The target is transmembrane protein 229B from Syngnathidae.

Target sequence: MSILQPPSPLPALCRWYLYAIHGYVCEVLFTGCWDFALHRNWKLPGVTSLWAMFLYGTCILAIERMYLRLRDRINVVLRCIVYTLWTYAWELSMGLLLRRFKACPWDYSKFRYNFMGLVTAEYALPWFFAAYLVERLVVQNTLRLRYHDGSDDGWSDPVAGAIRAARRGEKRLRAGGVSGLFKWD

Starting binder sequence: PPSEEQKAAMRAFLAQLAELEARIQSLIAFYEARGDDDDSLYAIFDYRHDVPEVRALMASVRRMLQ

In silico complex, binder last:
């Protein structure tokens, strides 16, 4: 009996890119909708920076790591609080770095509870809900992605095969068959 | 309504599904014991996703037996 090795997820660089694209798209959508809500601009002009792609990709990759380590230890509400605190720390740290080079693309100085114009308390609930959506929609789906069989290391996943065979067996029994048994391995 | 032969087949299938879930749970335990390396964390994620699918199949067959 061989020891099973599950297929690896996409390489970290690929996952980083997917996370960066999700962040980029979400920022464009948010800023476009925000400008519409404030100025009734039907052109929906979303704006973002190339720095934002890097910042979102790296931030969400860290959230992926935290999810895998925390999912069995604390509930989703507490996990999202941890993600929100991480997002604030990341935003402040990278904002300070980019501001040193006059390259920081955001400025929260118009918000009442801002800190140095780099982070603002008004965003705590938005970051919390964004972190929830990131964990549930982006991270979980991305971790399930695999290259097609020929691009991975070439091993097969017998557990997945057994589950597919079990589904066929259940369908046979539902159709009035006299055997649902399946081979696995 | 299922015949007695069909009910026996459903019970045998439920036993096989329980064995599959036990195997998946043992794989999860194996990777949990290896520590917090990335490959183990990814394997645990995949197998924990598989457990509800097997349980849903068992629930479906149990409903057929009612």
């Amino acid at each position: 009996m061989s020891i099973l090795q599950p297929p690896s997820p996409l390489p970290a660089l690929c996952r980083w890119y997917l996370y960066a694209i999700h962040g980029y798209v979400c920022e464009v959508l948010f800023t476009g909708c925000w400008d519409f809500a404030l100025h009734r601009n039907w052109k929906l002009p979303g704006v973002t920076s190339l720095w934002a792609m890097f910042l979102y990709g790296t931030c969400i990759l860290a959230i992926e790591r935290m999810y895998l380590r925390l999912r069995d230890r604390i509930n989703v509400v507490l996990r999202c609080i941890v993600y929100t605190l991480w997002t604030y720390a990341w935003e402040l740290s990278m904002g300070l770095l980019l501001r040193r080079f006059k390259a920081c693309p955001w400025d929260y100085s118009k918000f009442r509870y801002n800190f140095m114009g780099l982070v603002t308390a008004e965003y705590a609930l938005p970051w919390f809900f964004a972190a929830y959506l990131v964990e549930r929609l982006v991270v979980q789906n991305t971790l399930r992605l695999r290259y097609h069989d020929g691009s991975d290391d070439g091993w097969s996943d017998p557990v997945a095969g057994a589950i597919r065979a079990a589904r066929r067996g259940e369908k046979r029994l539902r159709a009035g068959g006299v055997s649902g048994l399946f081979k696995w391995d | 309504p299922p015949s007695e032969e069909q009910k026996a087949a459903m019970r045998a299938f439920l036993a096989q599904l329980a064995e599959l879930e036990a195997r998946i749970q043992s794989l999860i335990a194996f990777y949990e014991a290896r520590g917090d390396d990335d490959d183990s964390l990814y394997a645990i994620f995949d197998y924990r996703h598989d457990v509800p699918e097997v349980r849903a199949l068992m629930a479906s067959v149990r409903r057929m037996l009612q």

All structures and effects on binding described here are computed predictions, presumably reasonable guesses but not measurements.

The first design changes Arg23 to Met in the binder's first helix, and the prediction is essentially unchanged. Methionine rests against target Trp184, as arginine does, so this contact does not appear to need a positive charge. A new salt bridge between binder Asp36 and target Arg73 brings no evident benefit. The starting binder remains the parent sequence, on which the next design is built.

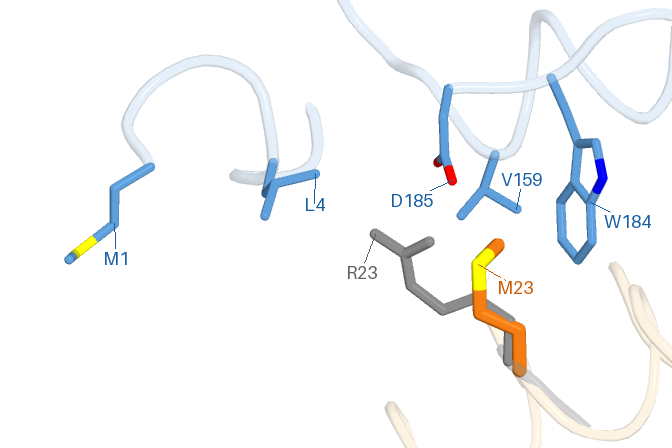
Binder Arg23 to Met, with the old side chain in gray, the new one in orange and target residues, including Leu4, Val159 and Trp184, in blue. Dashes in these pictures mark polar contacts in a single prediction; only those that persist from model to model count as bonds in the text.

With Arg23 to Trp, the modelled interface improves. Tryptophan keeps the contact with target Trp184 and also reaches Pro158 and Val159, nonpolar partners that suit its broad ring. This wider coverage may help in this sequence, though it does not establish that the position needs a ring. The salt bridge from binder Asp36 to target Arg73 appears again, but methionine gains it without benefit, so it is an unlikely cause. Trp23 is carried forward.

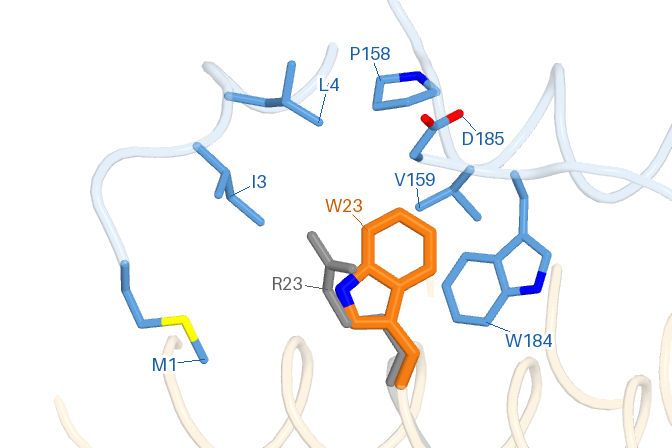
Binder Arg23 to Trp, shown with target Leu4, Pro158, Val159 and Trp184.

Changing Met10 to Lys, early in the first helix, makes no appreciable difference in silico. Both side chains lie against target Leu173. The hydrocarbon stem of lysine can probably stand in for methionine while its charged tip stays in water. The parent sequence keeps Met10.

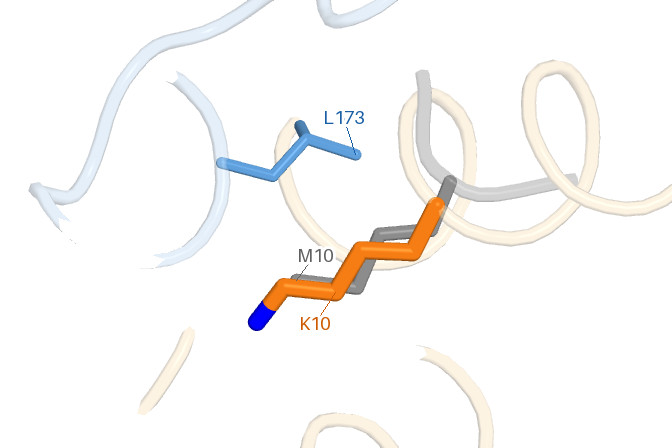
Binder Met10 to Lys beside target Leu173.

The next design pairs Tyr31 to Trp in the first helix with Asp46 to Tyr in the second, and it comes out ahead in the prediction. Where Tyr31 touches only target Pro6, tryptophan covers Gln5 and Pro6 and forms a hydrogen bond to the backbone of Leu4. Binder position 46 gives up its salt bridge with target Arg146, keeps Pro7, and adds Pro6 and a hydrogen bond to Asp157. Binder Trp23 and Leu27 also gain contact with target Leu4.

Aromatic rings fit well against prolines, so the pair plausibly holds the target's N-terminal loop more closely, but neither replacement can be credited alone. Both enter the parent sequence.

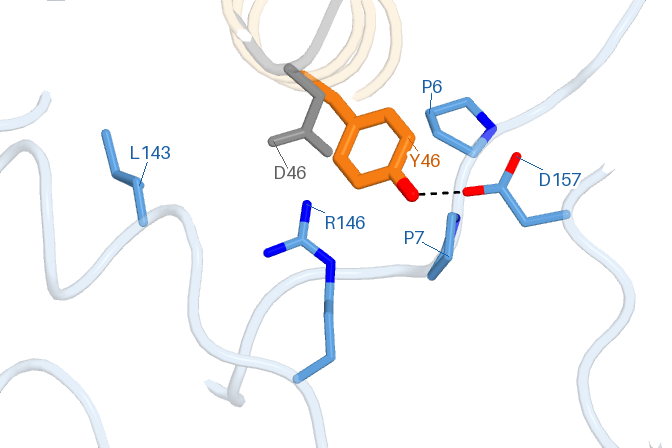
Binder Asp46 to Tyr among target Pro6, Pro7, Leu143, Arg146 and Asp157.

Glu5 to Gln in the first helix, together with Leu57 to Met in the second, underperforms in silico. The local partners stay the same: target Val178 for position 5, and target Ala166, Arg167 and Glu170 for position 57. Farther away, binder Trp31 loses target Gln5 and its hydrogen bond to Leu4, and binder Tyr46 loses target Pro6. A looser hold on that loop may be the cost, though the contacts do not show how either replacement would cause it. Neither is kept.

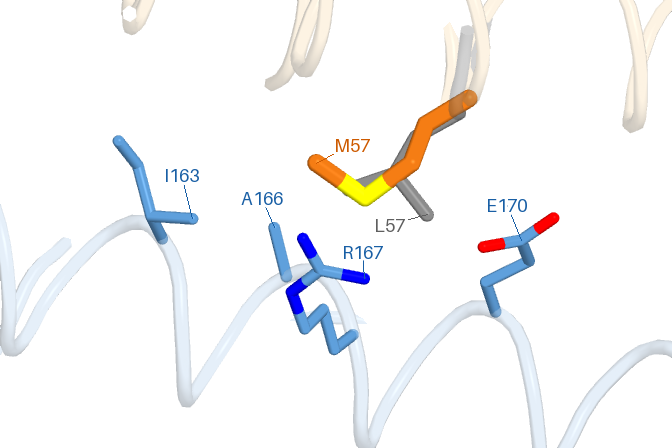
Binder Leu57 to Met with target Ile163, Ala166, Arg167 and Glu170.

Trp23 to Thr leaves the design level with the parent sequence in the prediction. Tryptophan here touches target Met1, Leu4, Pro158, Val159 and Trp184, whereas the small threonine retains only Trp184. The contacts do not explain why so much can be lost at no clear cost. One possibility is that the ring matters less once binder Trp31 and Tyr46 are present. Trp23 stays.

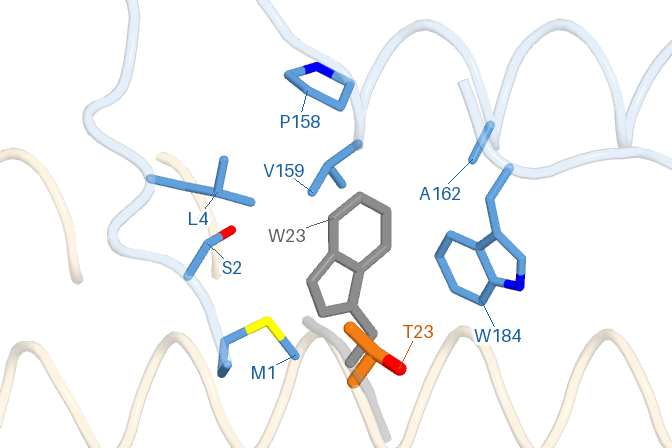
Binder Trp23 to Thr, with target Met1, Leu4, Pro158, Val159 and Trp184 nearby.

Gln6 to Phe, near the start of the first helix, is expected to hurt badly. In the parent sequence, glutamine forms a hydrogen bond to the backbone of target Gly176. The new design cannot be placed reliably on the target, so its contacts are unknown. Phenylalanine has no side-chain group to make that bond, and its bulk may fit poorly against the loop. The replacement is dropped.

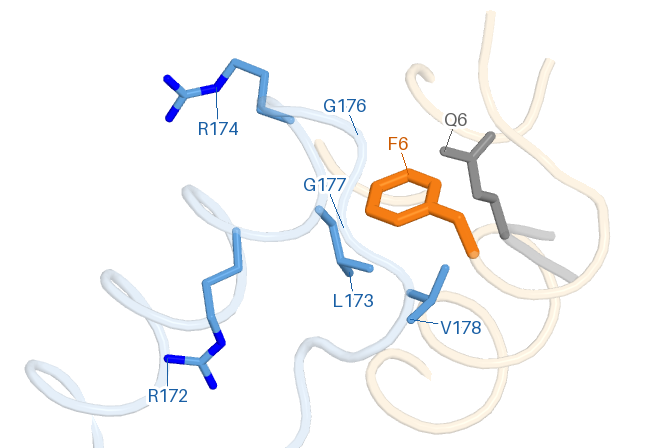
Binder Gln6 to Phe, laid onto the parent pose near target Leu173, Gly176, Gly177 and Val178.

When Gln16 to Met in the first helix is combined with His49 to Asp in the second, the modelled interface deteriorates sharply. Gln16 lies along target Leu181 and Phe182 and bonds to the backbone of the latter, while His49 touches target Arg144 and forms a hydrogen bond with it. No dependable arrangement emerges for the variant. Methionine cannot reproduce the amide's hydrogen bond, and aspartate offers less surface than a histidine ring, so either or both could be responsible. The parent sequence stands.

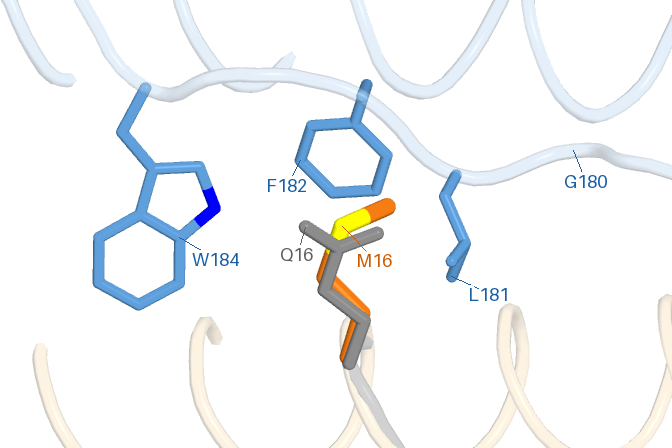
Binder Gln16 to Met, superimposed on the parent pose with target Gly180, Leu181, Phe182 and Trp184.

With Asp50 to Trp in the second helix, the modelled interaction gets much weaker. Aspartate sits against target Val159 and Ile163. Such nonpolar neighbours might seem to invite a hydrophobic residue, yet the prediction finds no convincing way to seat this design. The likeliest reading is that there is too little room between the helices for tryptophan. Asp50 is retained.

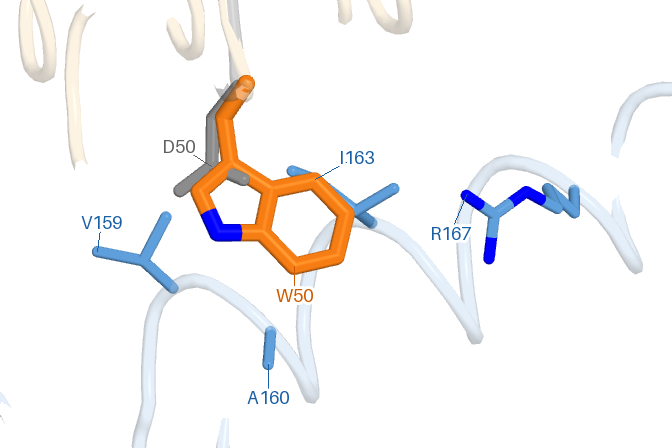
Binder Asp50 to Trp, overlaid on the parent pose beside target Val159, Ala160, Ile163 and Arg167.

A design carrying Phe45 to Ala and His49 to Asp, both in the second helix, comes out behind in the prediction. Phe45 fills a patch formed by target Tyr67, Leu68, Gln140, Leu143 and Arg144, while alanine reaches only Arg71. Asp49 trades histidine's contacts with target Arg144 for salt bridges to Arg71 and Arg144, and binder Trp31 slips off target Pro6. The new charge pairs apparently fail to repay the lost packing, although the two effects are not separated here. Both replacements are discarded.

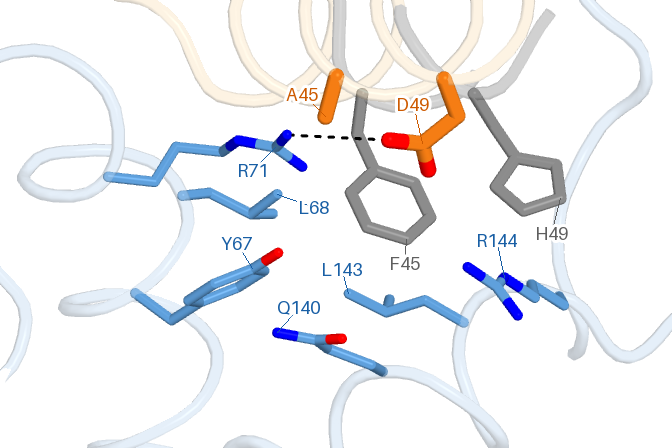
Binder Phe45 to Ala and His49 to Asp, with target Tyr67, Leu68, Arg71, Gln140, Leu143 and Arg144.

Leu17 to Ile and Leu20 to Ile, a turn apart in the first helix, together underperform by a wide margin in silico. Leu17 meets target Phe182, and Leu20 nestles among target Ala162, Phe182 and Trp184. The variant's placement is too uncertain to assign contacts. Isoleucine is as large as leucine but branches closer to the backbone, which may spoil the fit or destabilize the helix. The parent sequence keeps both leucines.

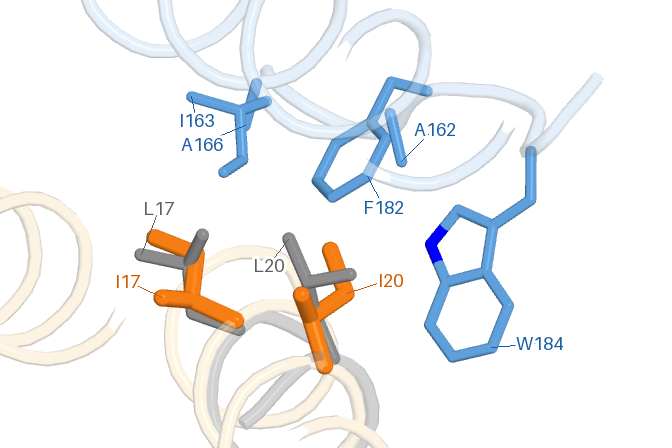
Binder Leu17 to Ile and Leu20 to Ile, laid onto the parent pose near target Ala162, Phe182 and Trp184.

The modelled interface deteriorates on changing Tyr47 to Ser in the second helix. Tyrosine spans two parts of the target, touching Pro6 and Val159 while forming a hydrogen bond to the Leu4 backbone. Serine also has a hydroxyl but is presumably too short, and it makes no lasting contact. Binder Glu19, Trp23 and Phe30 also lose target Trp184, Leu4 and Ile3, respectively. Tyr47 stays.

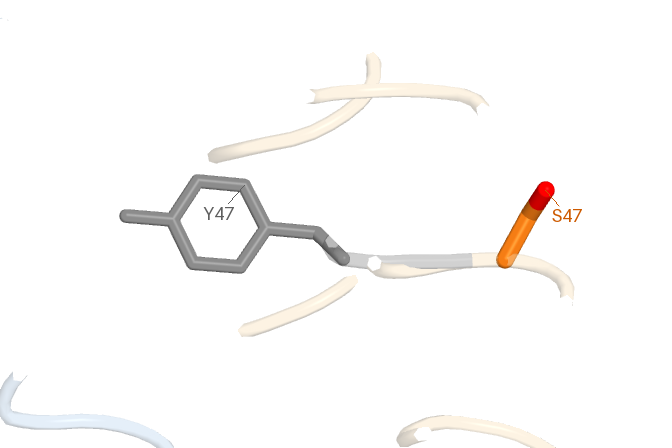
Binder Tyr47 to Ser, with the old binder laid onto the new pose and no target residue close enough to draw.

Phe45 to Gln, made alone, is expected to hurt. Glutamine only grazes target Leu68 and Arg71, leaving most of the patch between Tyr67 and Leu143 uncovered. Binder Phe30 and Trp31 also let go of target Ile3 and Pro6. Taken with the alanine-containing design, this suggests that position 45 needs a large nonpolar surface, which a flexible amide does not supply. The parent sequence is unchanged.

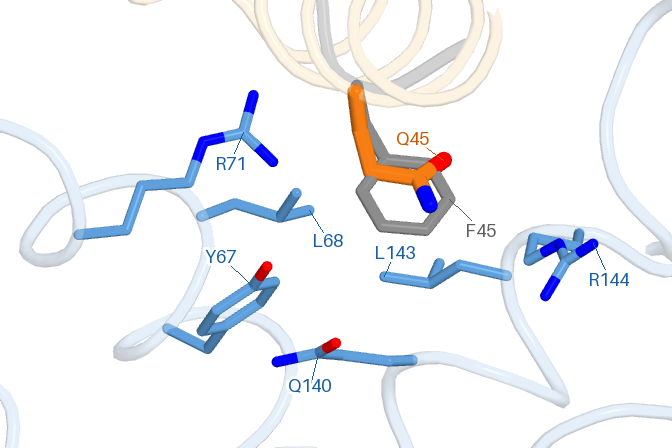
Binder Phe45 to Gln, shown with target Tyr67, Leu68, Arg71, Gln140, Leu143 and Arg144.

Trp23 to Leu is predicted to neither help nor hurt. Like threonine, leucine keeps target Trp184 and gives up Met1, Leu4, Pro158 and Val159. Two quite different side chains now match tryptophan, which suggests that its extra reach is dispensable in this parent sequence, despite its earlier advantage over arginine. Leucine is not adopted.

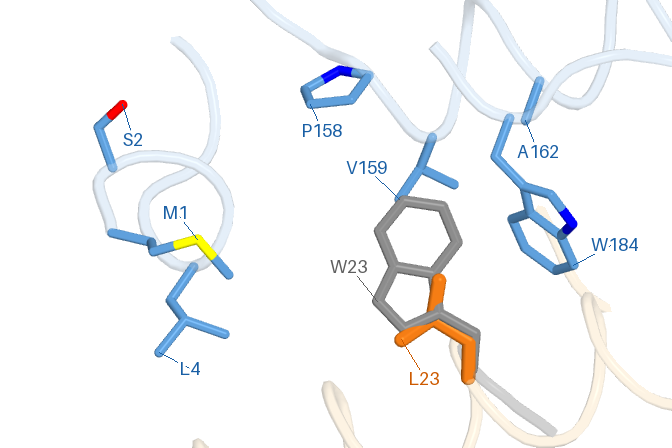
Binder Trp23 to Leu among target Met1, Leu4, Pro158, Val159 and Trp184.

After the replacement of Gln16 to Lys, the modelled interaction holds steady. Lysine loses target Leu181 and the backbone hydrogen bond to Phe182, but lies against Phe182 and Trp184, aromatic residues that can suit a long cationic side chain. Nearby contacts shift both ways: binder Phe13 gains target Leu181, for example, while binder Leu17 loses target Phe182. These exchanges may cancel, and they suggest that losing this hydrogen bond does not by itself explain the earlier result with Met16. Gln16 is retained.

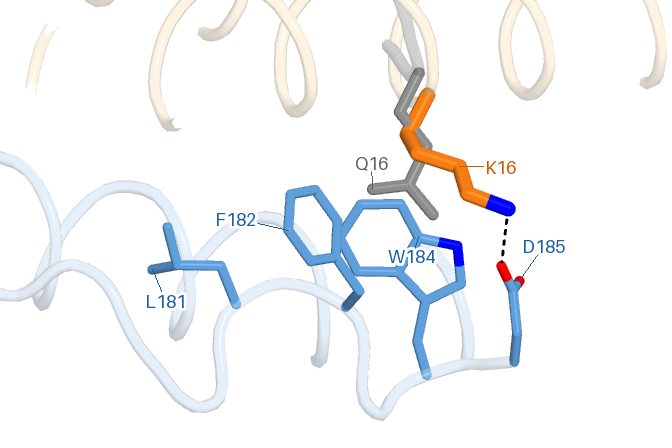
Binder Gln16 to Lys beside target Leu181, Phe182, Trp184 and Asp185.

Phe30 to Met, late in the first helix, outperforms the parent sequence in silico. Phenylalanine touches only target Ile3, whereas methionine reaches both Met1 and Ile3. The neighbouring binder Trp31 also gains packing against target Ile3 and Leu4. A flexible nonpolar chain may follow the target's N-terminus better than a rigid ring, letting the loop settle against the helix. Met30 is carried forward.

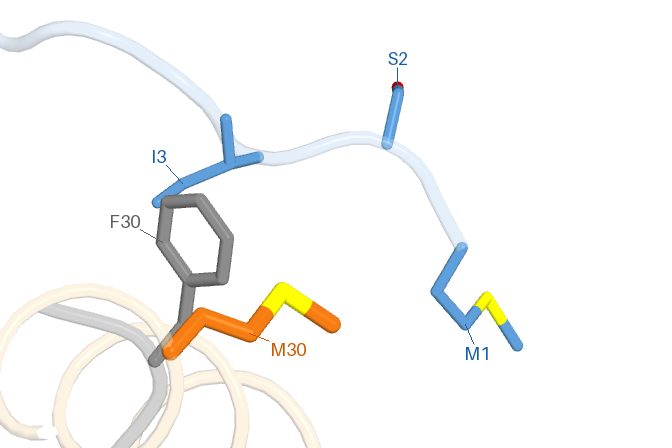
Binder Phe30 to Met with target Met1, Ser2 and Ile3.

The best design overall carries Arg23 to Trp, Phe30 to Met, Tyr31 to Trp and Asp46 to Tyr, and it comes out far ahead of the starting binder in the prediction.

Final binder sequence: PPSEEQKAAMRAFLAQLAELEAWIQSLIAMWEARGDDDDSLYAIFYYRHDVPEVRALMASVRRMLQ

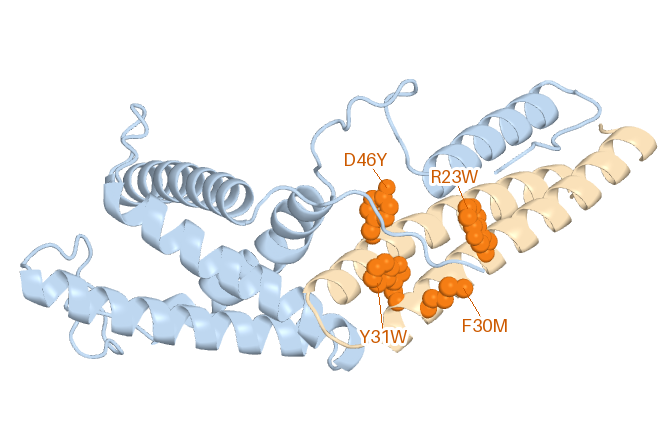
The whole final complex, with the target in pale blue, the binder in pale orange and side chains that differ from the start as orange spheres.

The predictions favor a binder that holds the target's N-terminal loop, from Met1 to Pro7, with nonpolar surface and hydrogen bonds to its backbone. On the binder, that means a flexible methionine at 30, a tyrosine at 47, and the aromatic pair Trp31 and Tyr46, tested only together. They also favor a large hydrophobic ring at binder position 45, facing target Leu68 and Leu143. Along the target's C-terminal region, they support keeping binder Gln6 as a hydrogen bond donor, the leucine pair at 17 and 20, and a compact residue at 50. Binder Phe13 makes broad contact there too, but is untested. Binder positions 10 and 16 accept lysine, and 23 accepts smaller side chains once the aromatic pair is in place.

The predictions argue against bulky rings at binder positions 6 and 50, and against small or polar aliphatic side chains at 45 and 47. The paired isoleucines at 17 and 20, Gln5 with Met57, and both combinations containing Asp49 are also disfavored, so neither a conservative replacement nor an added salt bridge guarantees a better modelled interface.